Client: The target is an endonuclease-reverse transcriptase from Hemiptera.

Target sequence: MVMSTDENRRKPNQLEIGTNKFEGVTHFKYLGDILDHQLRMSSAIRERIMAGNRAYFANVLLLKSKLIRRSTKMKIYKTLIRPVVTYGSETWTLTQKDQESLRRFERKIVRRIYGAVQENETWRIRYNDEINNILHGEDIVRFIKSQRIRWVWSC

Starting binder: GEDSPEERERKAQRAKDLVDELDDALDDPDDPEPARRVLRKMARAFPDLGDALDFFVADTIDRILRQ

Predicted complex (target, then binder):
Amino acid sequence: MVMSTDENRRKPNQLEIGTNKFEGVTHFKYLGDILDHQLRMSSAIRERIMAGNRAYFANVLLLKSKLIRRSTKMKIYKTLIRPVVTYGSETWTLTQKDQESLRRFERKIVRRIYGAVQENETWRIRYNDEINNILHGEDIVRFIKSQRIRWVWSC
Amino acid sequence: GEDSPEERERKAQRAKDLVDELDDALDDPDDPEPARRVLRKMARAFPDLGDALDFFVADTIDRILRQ
Repeated sequence: MVMSTDENRRKPNQLEIGTNKFEGVTHFKYLGDILDHQLRMSSAIRERIMAGNRAYFANVLLLKSKLIRRSTKMKIYKTLIRPVVTYGSETWTLTQKDQESLRRFERKIVRRIYGAVQENETWRIRYNDEINNILHGEDIVRFIKSQRIRWVWSC
Repeated sequence: GEDSPEERERKAQRAKDLVDELDDALDDPDDPEPARRVLRKMARAFPDLGDALDFFVADTIDRILRQ
């Protein structure tokens, strides 16, 4: 089995990023590398989700606290947890599997923040559509896509 | 416990005040540093809980940036 080394990873350097506002867009040079890039991208996304889980657990006592309003807990998520997951996301190409993984991560946290629903003296978890309603359709995938639009306008 | 009812009420009010400060500090999701300052303040005020939270968040962010 041939092992790839870290030296073969392509990283943007300061000079390439700072001297050409289109360099990020033009780095997709060859169709032959598309599959390898997508596989590395999905692996990077999984690593960001794992980092997001660590950030979630770092703040879980705040998210469980009855002292803190749900609106403040949503701010904690969007400021201290979501950016960990979305770091570097302006260059991502998201497969449907990647999108589902990101949405599942977000729904887990929003369920923690809002808790279970009491119906007829019993408790149930919130369904996915109820979580989507809490988010007003502005889920993490839409957020990532909007960041890519903002990044393009800034270049 | 060593806390009197009056001391518990003072701690509860301090916690509520710090939570309000945290909410204000979370106003810009692109700038987490004001929130981190409030979290460090909470950690100092409530060391049995807050120290773990502040340190854990900082350590997690450092590991992420080093990857």

Consultant: All structures and outcomes here are model predictions, not experimental measurements.

Client: What does V19Q, in the binder's first helix, do?

Consultant: It makes binding far less likely, by the model. Val19 rests against the target's Leu67 and Ile68, and with glutamine no reliable pose emerges. A polar amide probably suits this greasy loop poorly. The start remains the working design.

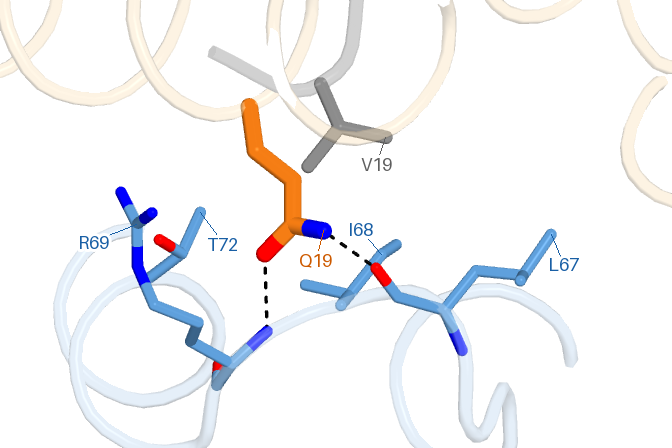
V19Q, with the old side chain gray, the new one orange, and target Leu67, Ile68, Arg69 and Thr72 blue. The close-ups each come from a single predicted structure, whose polar contacts are dashed; the text counts only contacts that most of the models share.

Client: And T60V, in the third helix?

Consultant: This variant is predicted less likely to bind and is dropped. Valine swaps a hydroxyl for a methyl, and the binder's placement becomes uncertain. Thr60 has no consistent target partner, so contacts don't explain why.

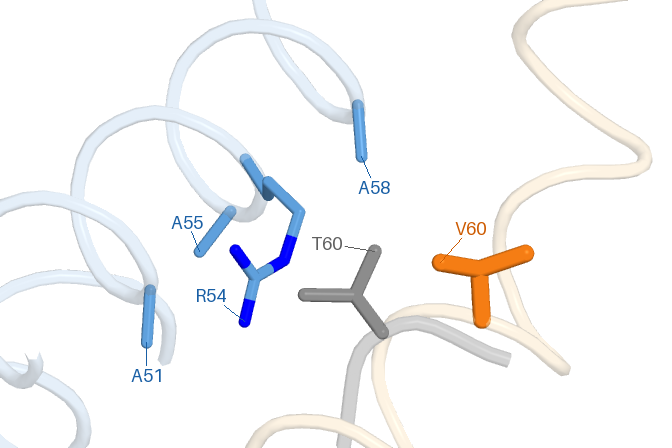
T60V with target Ala51, Arg54, Ala55 and Ala58.

Client: What about L22A, L26M and R63I together?

Consultant: Modelled binding becomes much less likely, so none is kept. The binder's Leu26 lies against target Lys75, Ile76 and Thr79, Leu22 grazes Ile76, and Arg63 has no lasting contact. The variant finds no dependable pose. Shrinking one leucine and making the other a flexible methionine may loosen the hydrophobic face, but the effects can't be separated.

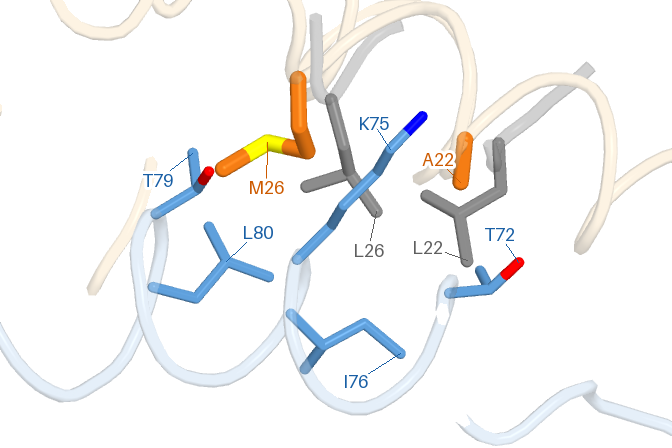
L22A and L26M laid onto the earlier pose, with target Lys75, Ile76 and Thr79.

Client: How does V19I with L65P fare?

Consultant: The pair is more likely to bind, by the model, and gives the new working design. Ile19 still meets the target's Leu67 and Ile68, with an extra carbon that may fill the space better. The binder shifts, and Pro65 in its third helix reaches target Tyr87, whereas Leu65 had no regular partner. Either replacement could be responsible.

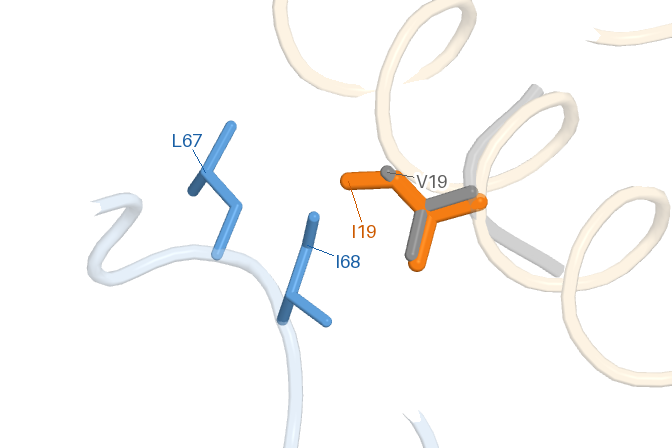
V19I with target Leu67 and Ile68.

Client: What happens with D28E, in the loop after the first helix?

Consultant: The model finds binding far less likely, so Asp28 stays. It only brushes the target's Thr79, and glutamate keeps its charge, yet the longer side chain leaves the pose unresolved. That faint contact doesn't account for so large a loss.

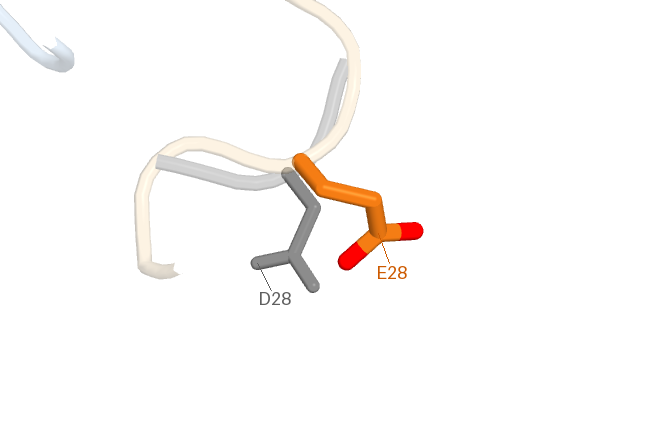
D28E, with no target residue close enough to draw.

Client: And D23L with Q67F?

Consultant: Binding is predicted to be far less likely, and both are discarded. Asp23, in the binder's first helix, forms salt bridges with target Arg69 and Lys75 and a hydrogen bond to Thr72. A leucine side chain can make none of these, which may be why no clear pose forms. The binder's terminal Gln67 has no firm contact, though its replacement could contribute.

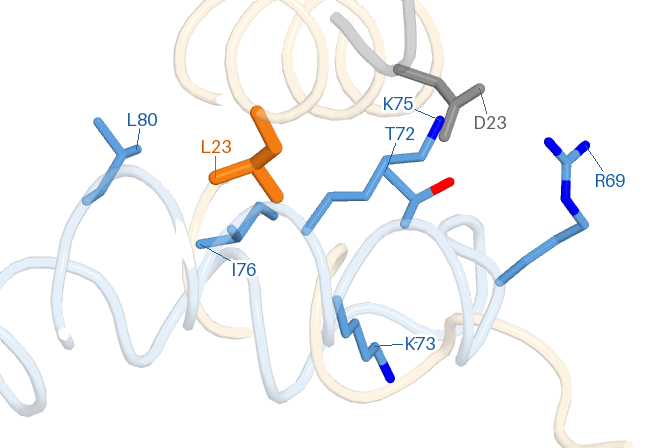
D23L laid onto the earlier pose, with target Arg69, Thr72 and Lys75.

Client: What does P65N do?

Consultant: It is about as likely to bind, by the model, and the working design keeps proline. Asparagine gives up the contact with target Tyr87, the pose moves, and the binder's Asp23 stops packing against target Lys75. Neither packing contact seems essential here.

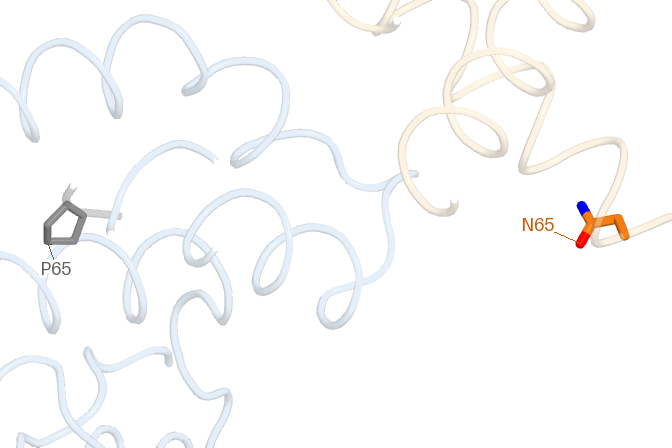
P65N, with the old binder laid onto the new pose and no target residue in range.

Client: How about D23E, P32E and R63Q?

Consultant: The predicted chance of binding falls sharply, so these are set aside. The binder's Pro32 skims target Thr79 and Leu80, and its Arg63 skims target Val84. The variant cannot be placed reliably. Glu23 keeps the charge but may be too long for aspartate's network with target Arg69, Thr72 and Lys75. A new charge at binder position 32, near a leucine, could also hurt.

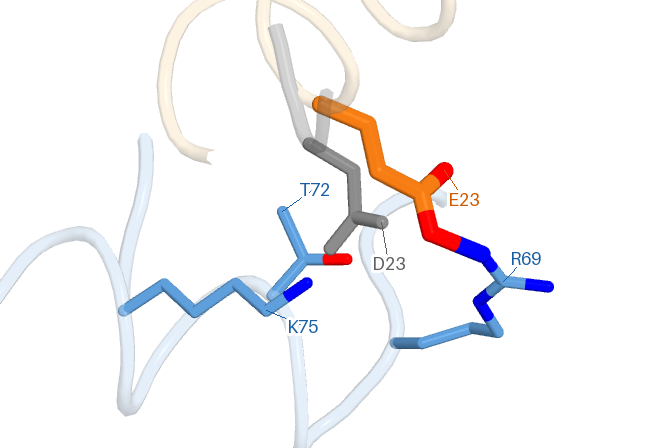
D23E with target Arg69, Thr72 and Lys75.

Client: And Q67E, at the binder's end?

Consultant: By the model, the likelihood of binding hardly changes. The pose shifts, but neither glutamine nor glutamate holds on to the target, so the added charge has no evident partner. Gln67 stays.

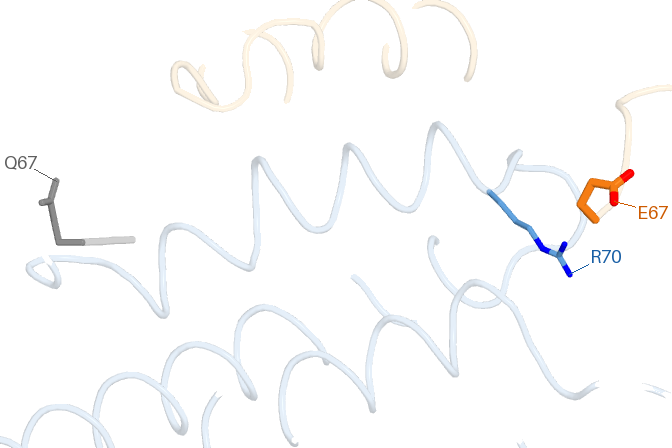
Q67E with target Arg70, the old binder laid onto the new pose.

Client: What comes of I19G, P29A and P32I?

Consultant: That variant is far less likely to bind, by the model, and isn't kept. Glycine removes the side chain that meets target Leu67 and Ile68, and it tends to destabilize helices. Both binder prolines lightly touch the surface around target Thr79 and may stiffen the turn between helices. Any of these losses could explain the lack of a settled pose.

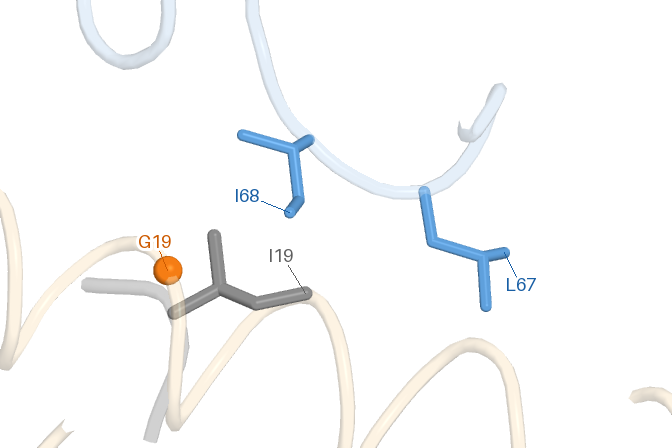
I19G with target Leu67 and Ile68.

Client: What about D27N, at the end of the first helix?

Consultant: Predicted binding is about equally likely. The salt bridge to the target's Lys75 becomes a hydrogen bond, suggesting that a neutral polar partner is enough here. The working design retains Asp27.

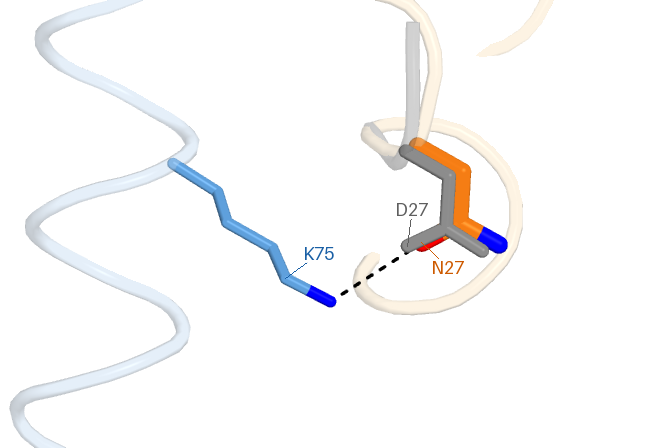
D27N with target Lys75.

Client: And I19Q with F56G?

Consultant: Together they make binding much less likely in the model, and neither is carried forward. Glutamine again replaces a hydrophobic partner of target Leu67 and Ile68, and again no trustworthy pose appears. The binder's Phe56 has no persistent target contact, but glycine might slacken its loop.

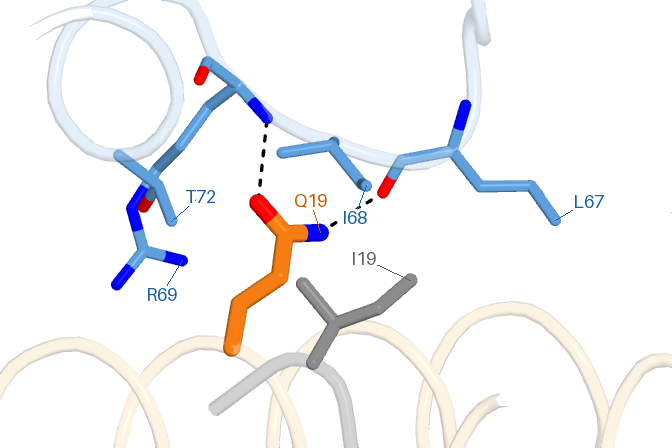
I19Q with target Leu67, Ile68, Arg69 and Thr72.

Client: How do D20E, D31N and V57D fare?

Consultant: The model rates this variant more likely to bind, and it becomes the working design. The pose shifts, and where the binder's Asp20 scarcely reached target Arg69, the longer Glu20 forms a salt bridge. In the binder's loops, Asp57 brushes target Lys64, whereas Val57 had no stable partner, and position 31 has none before or after. The salt bridge is a plausible cause, but it isn't isolated.

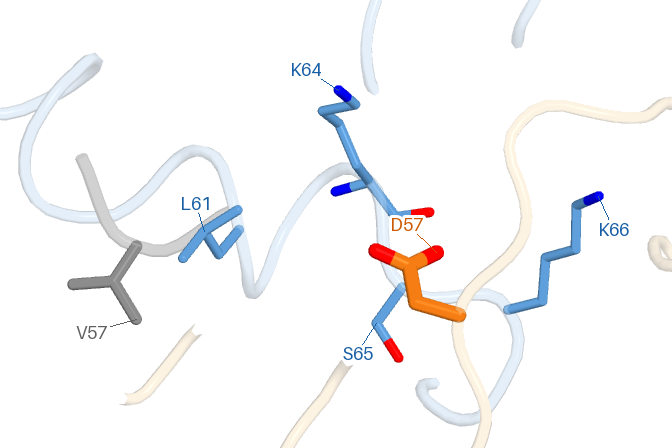
V57D with target Leu61, Lys64, Ser65 and Lys66, the old binder laid onto the new pose.

Client: What does F46K, in the second helix, do?

Consultant: Binding becomes more likely, by the model, so Lys46 joins the working design. Neither side chain engages the target consistently, but the binder repositions, bringing its Phe55 against target Ile68 and its Arg63 against target Ala58. The benefit appears to be indirect.

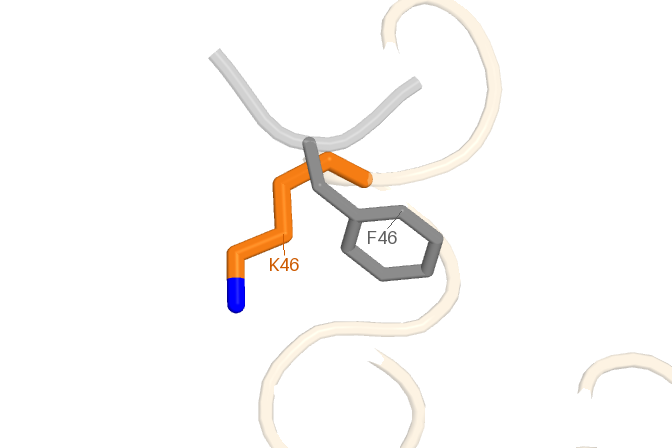
F46K, with no target residue near enough to show.

Client: And D23I?

Consultant: It leaves the binder far less likely to bind, by the model, so aspartate stays. Isoleucine's side chain can neither pair with target Arg69 and Lys75 nor hydrogen-bond to Thr72, and no convincing pose remains. As a lone replacement, it shows that Asp23 itself matters, probably through that polar network.

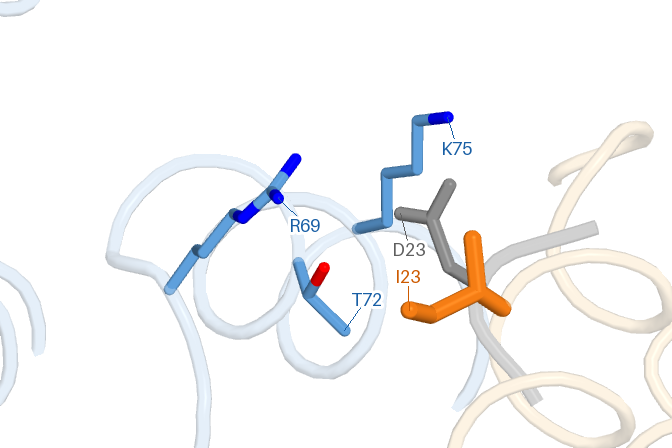
D23I with target Arg69, Thr72 and Lys75.

Client: What about Q13E, K16W and E20D, all in the first helix?

Consultant: The modelled likelihood of binding drops steeply, and the working design stands. The variant's placement is uncertain. Shortening Glu20 may cost its salt bridge to target Arg69, yet earlier designs dock with Asp20. The other replacements may therefore contribute, although the binder's Gln13 and Lys16 make no regular target contact.

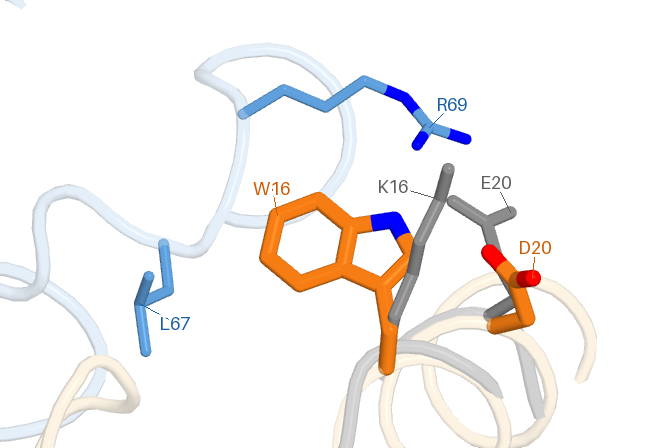
K16W and E20D laid onto the earlier pose, with target Leu67 and Arg69.

Client: And P65L?

Consultant: Restoring leucine makes predicted binding more likely, and it is kept. In this design neither residue has a lasting target contact, but the binder's Arg63 gains a hydrogen bond to the backbone of target Ala58. Leucine may support the third helix better than proline or asparagine does. This hints that V19I drove the earlier paired gain, though the design has since changed.

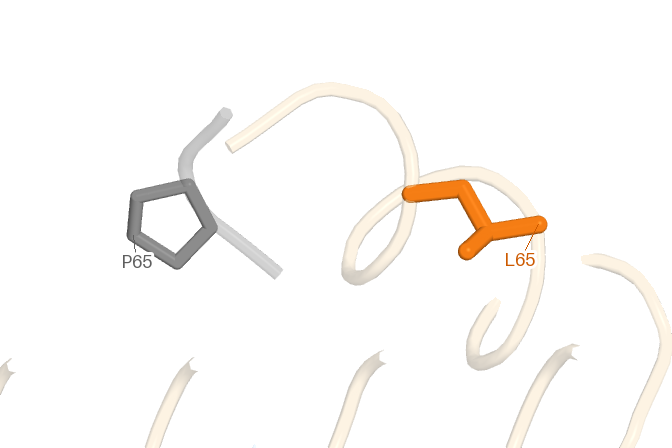
P65L, with the old binder laid onto the new pose and no target residue in range.

Client: Which design is best overall?

Consultant: This last one, carrying V19I, D20E, D31N, F46K and V57D. By the model, it is far more likely to bind than the start, and its interface is confidently predicted.

Final binder: GEDSPEERERKAQRAKDLIEELDDALDDPDNPEPARRVLRKMARAKPDLGDALDFFDADTIDRILRQ

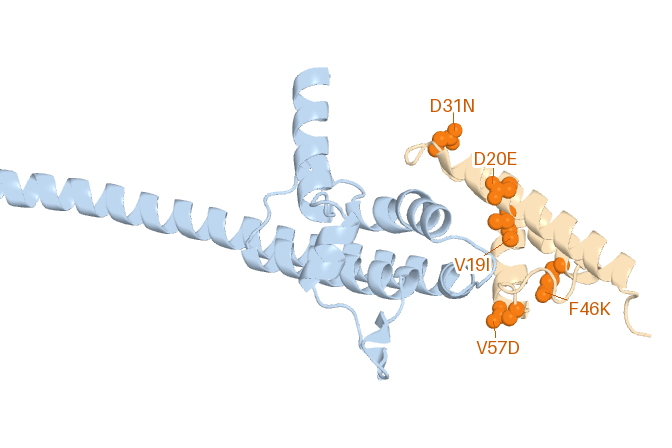
The final complex, with the target pale blue, the binder pale orange, and side chains that differ from the start as orange spheres.

Client: So what does this target want from a binder?

Consultant: The predictions favor a first helix that combines hydrophobic and acidic side chains. A branched hydrophobic residue at 19 covers target Leu67 and Ile68, while Leu26 lies against target Lys75, Ile76 and Thr79. Aspartate at 23 links target Arg69, Thr72 and Lys75. Beside it, Glu20 reaches the same arginine, and position 27 can meet the lysine with aspartate or asparagine.

Elsewhere, the binder's Leu39 and Phe55 supply hydrophobic packing around target Leu62, and its Asp54 hydrogen-bonds to target Ser65 and the Lys66 backbone. Binder Asp57 and Arg63 rest against target Leu61 and Ala58, respectively. No variant tests these positions singly.

The predictions argue against glutamine or glycine at 19 and hydrophobic residues at 23. Lengthening Asp23 or altering Leu22 and Leu26 also looks risky, though that evidence, as for glycine, comes from combined replacements. They also favor keeping Asp28 and Thr60, since a residue with little target contact is not necessarily free to change.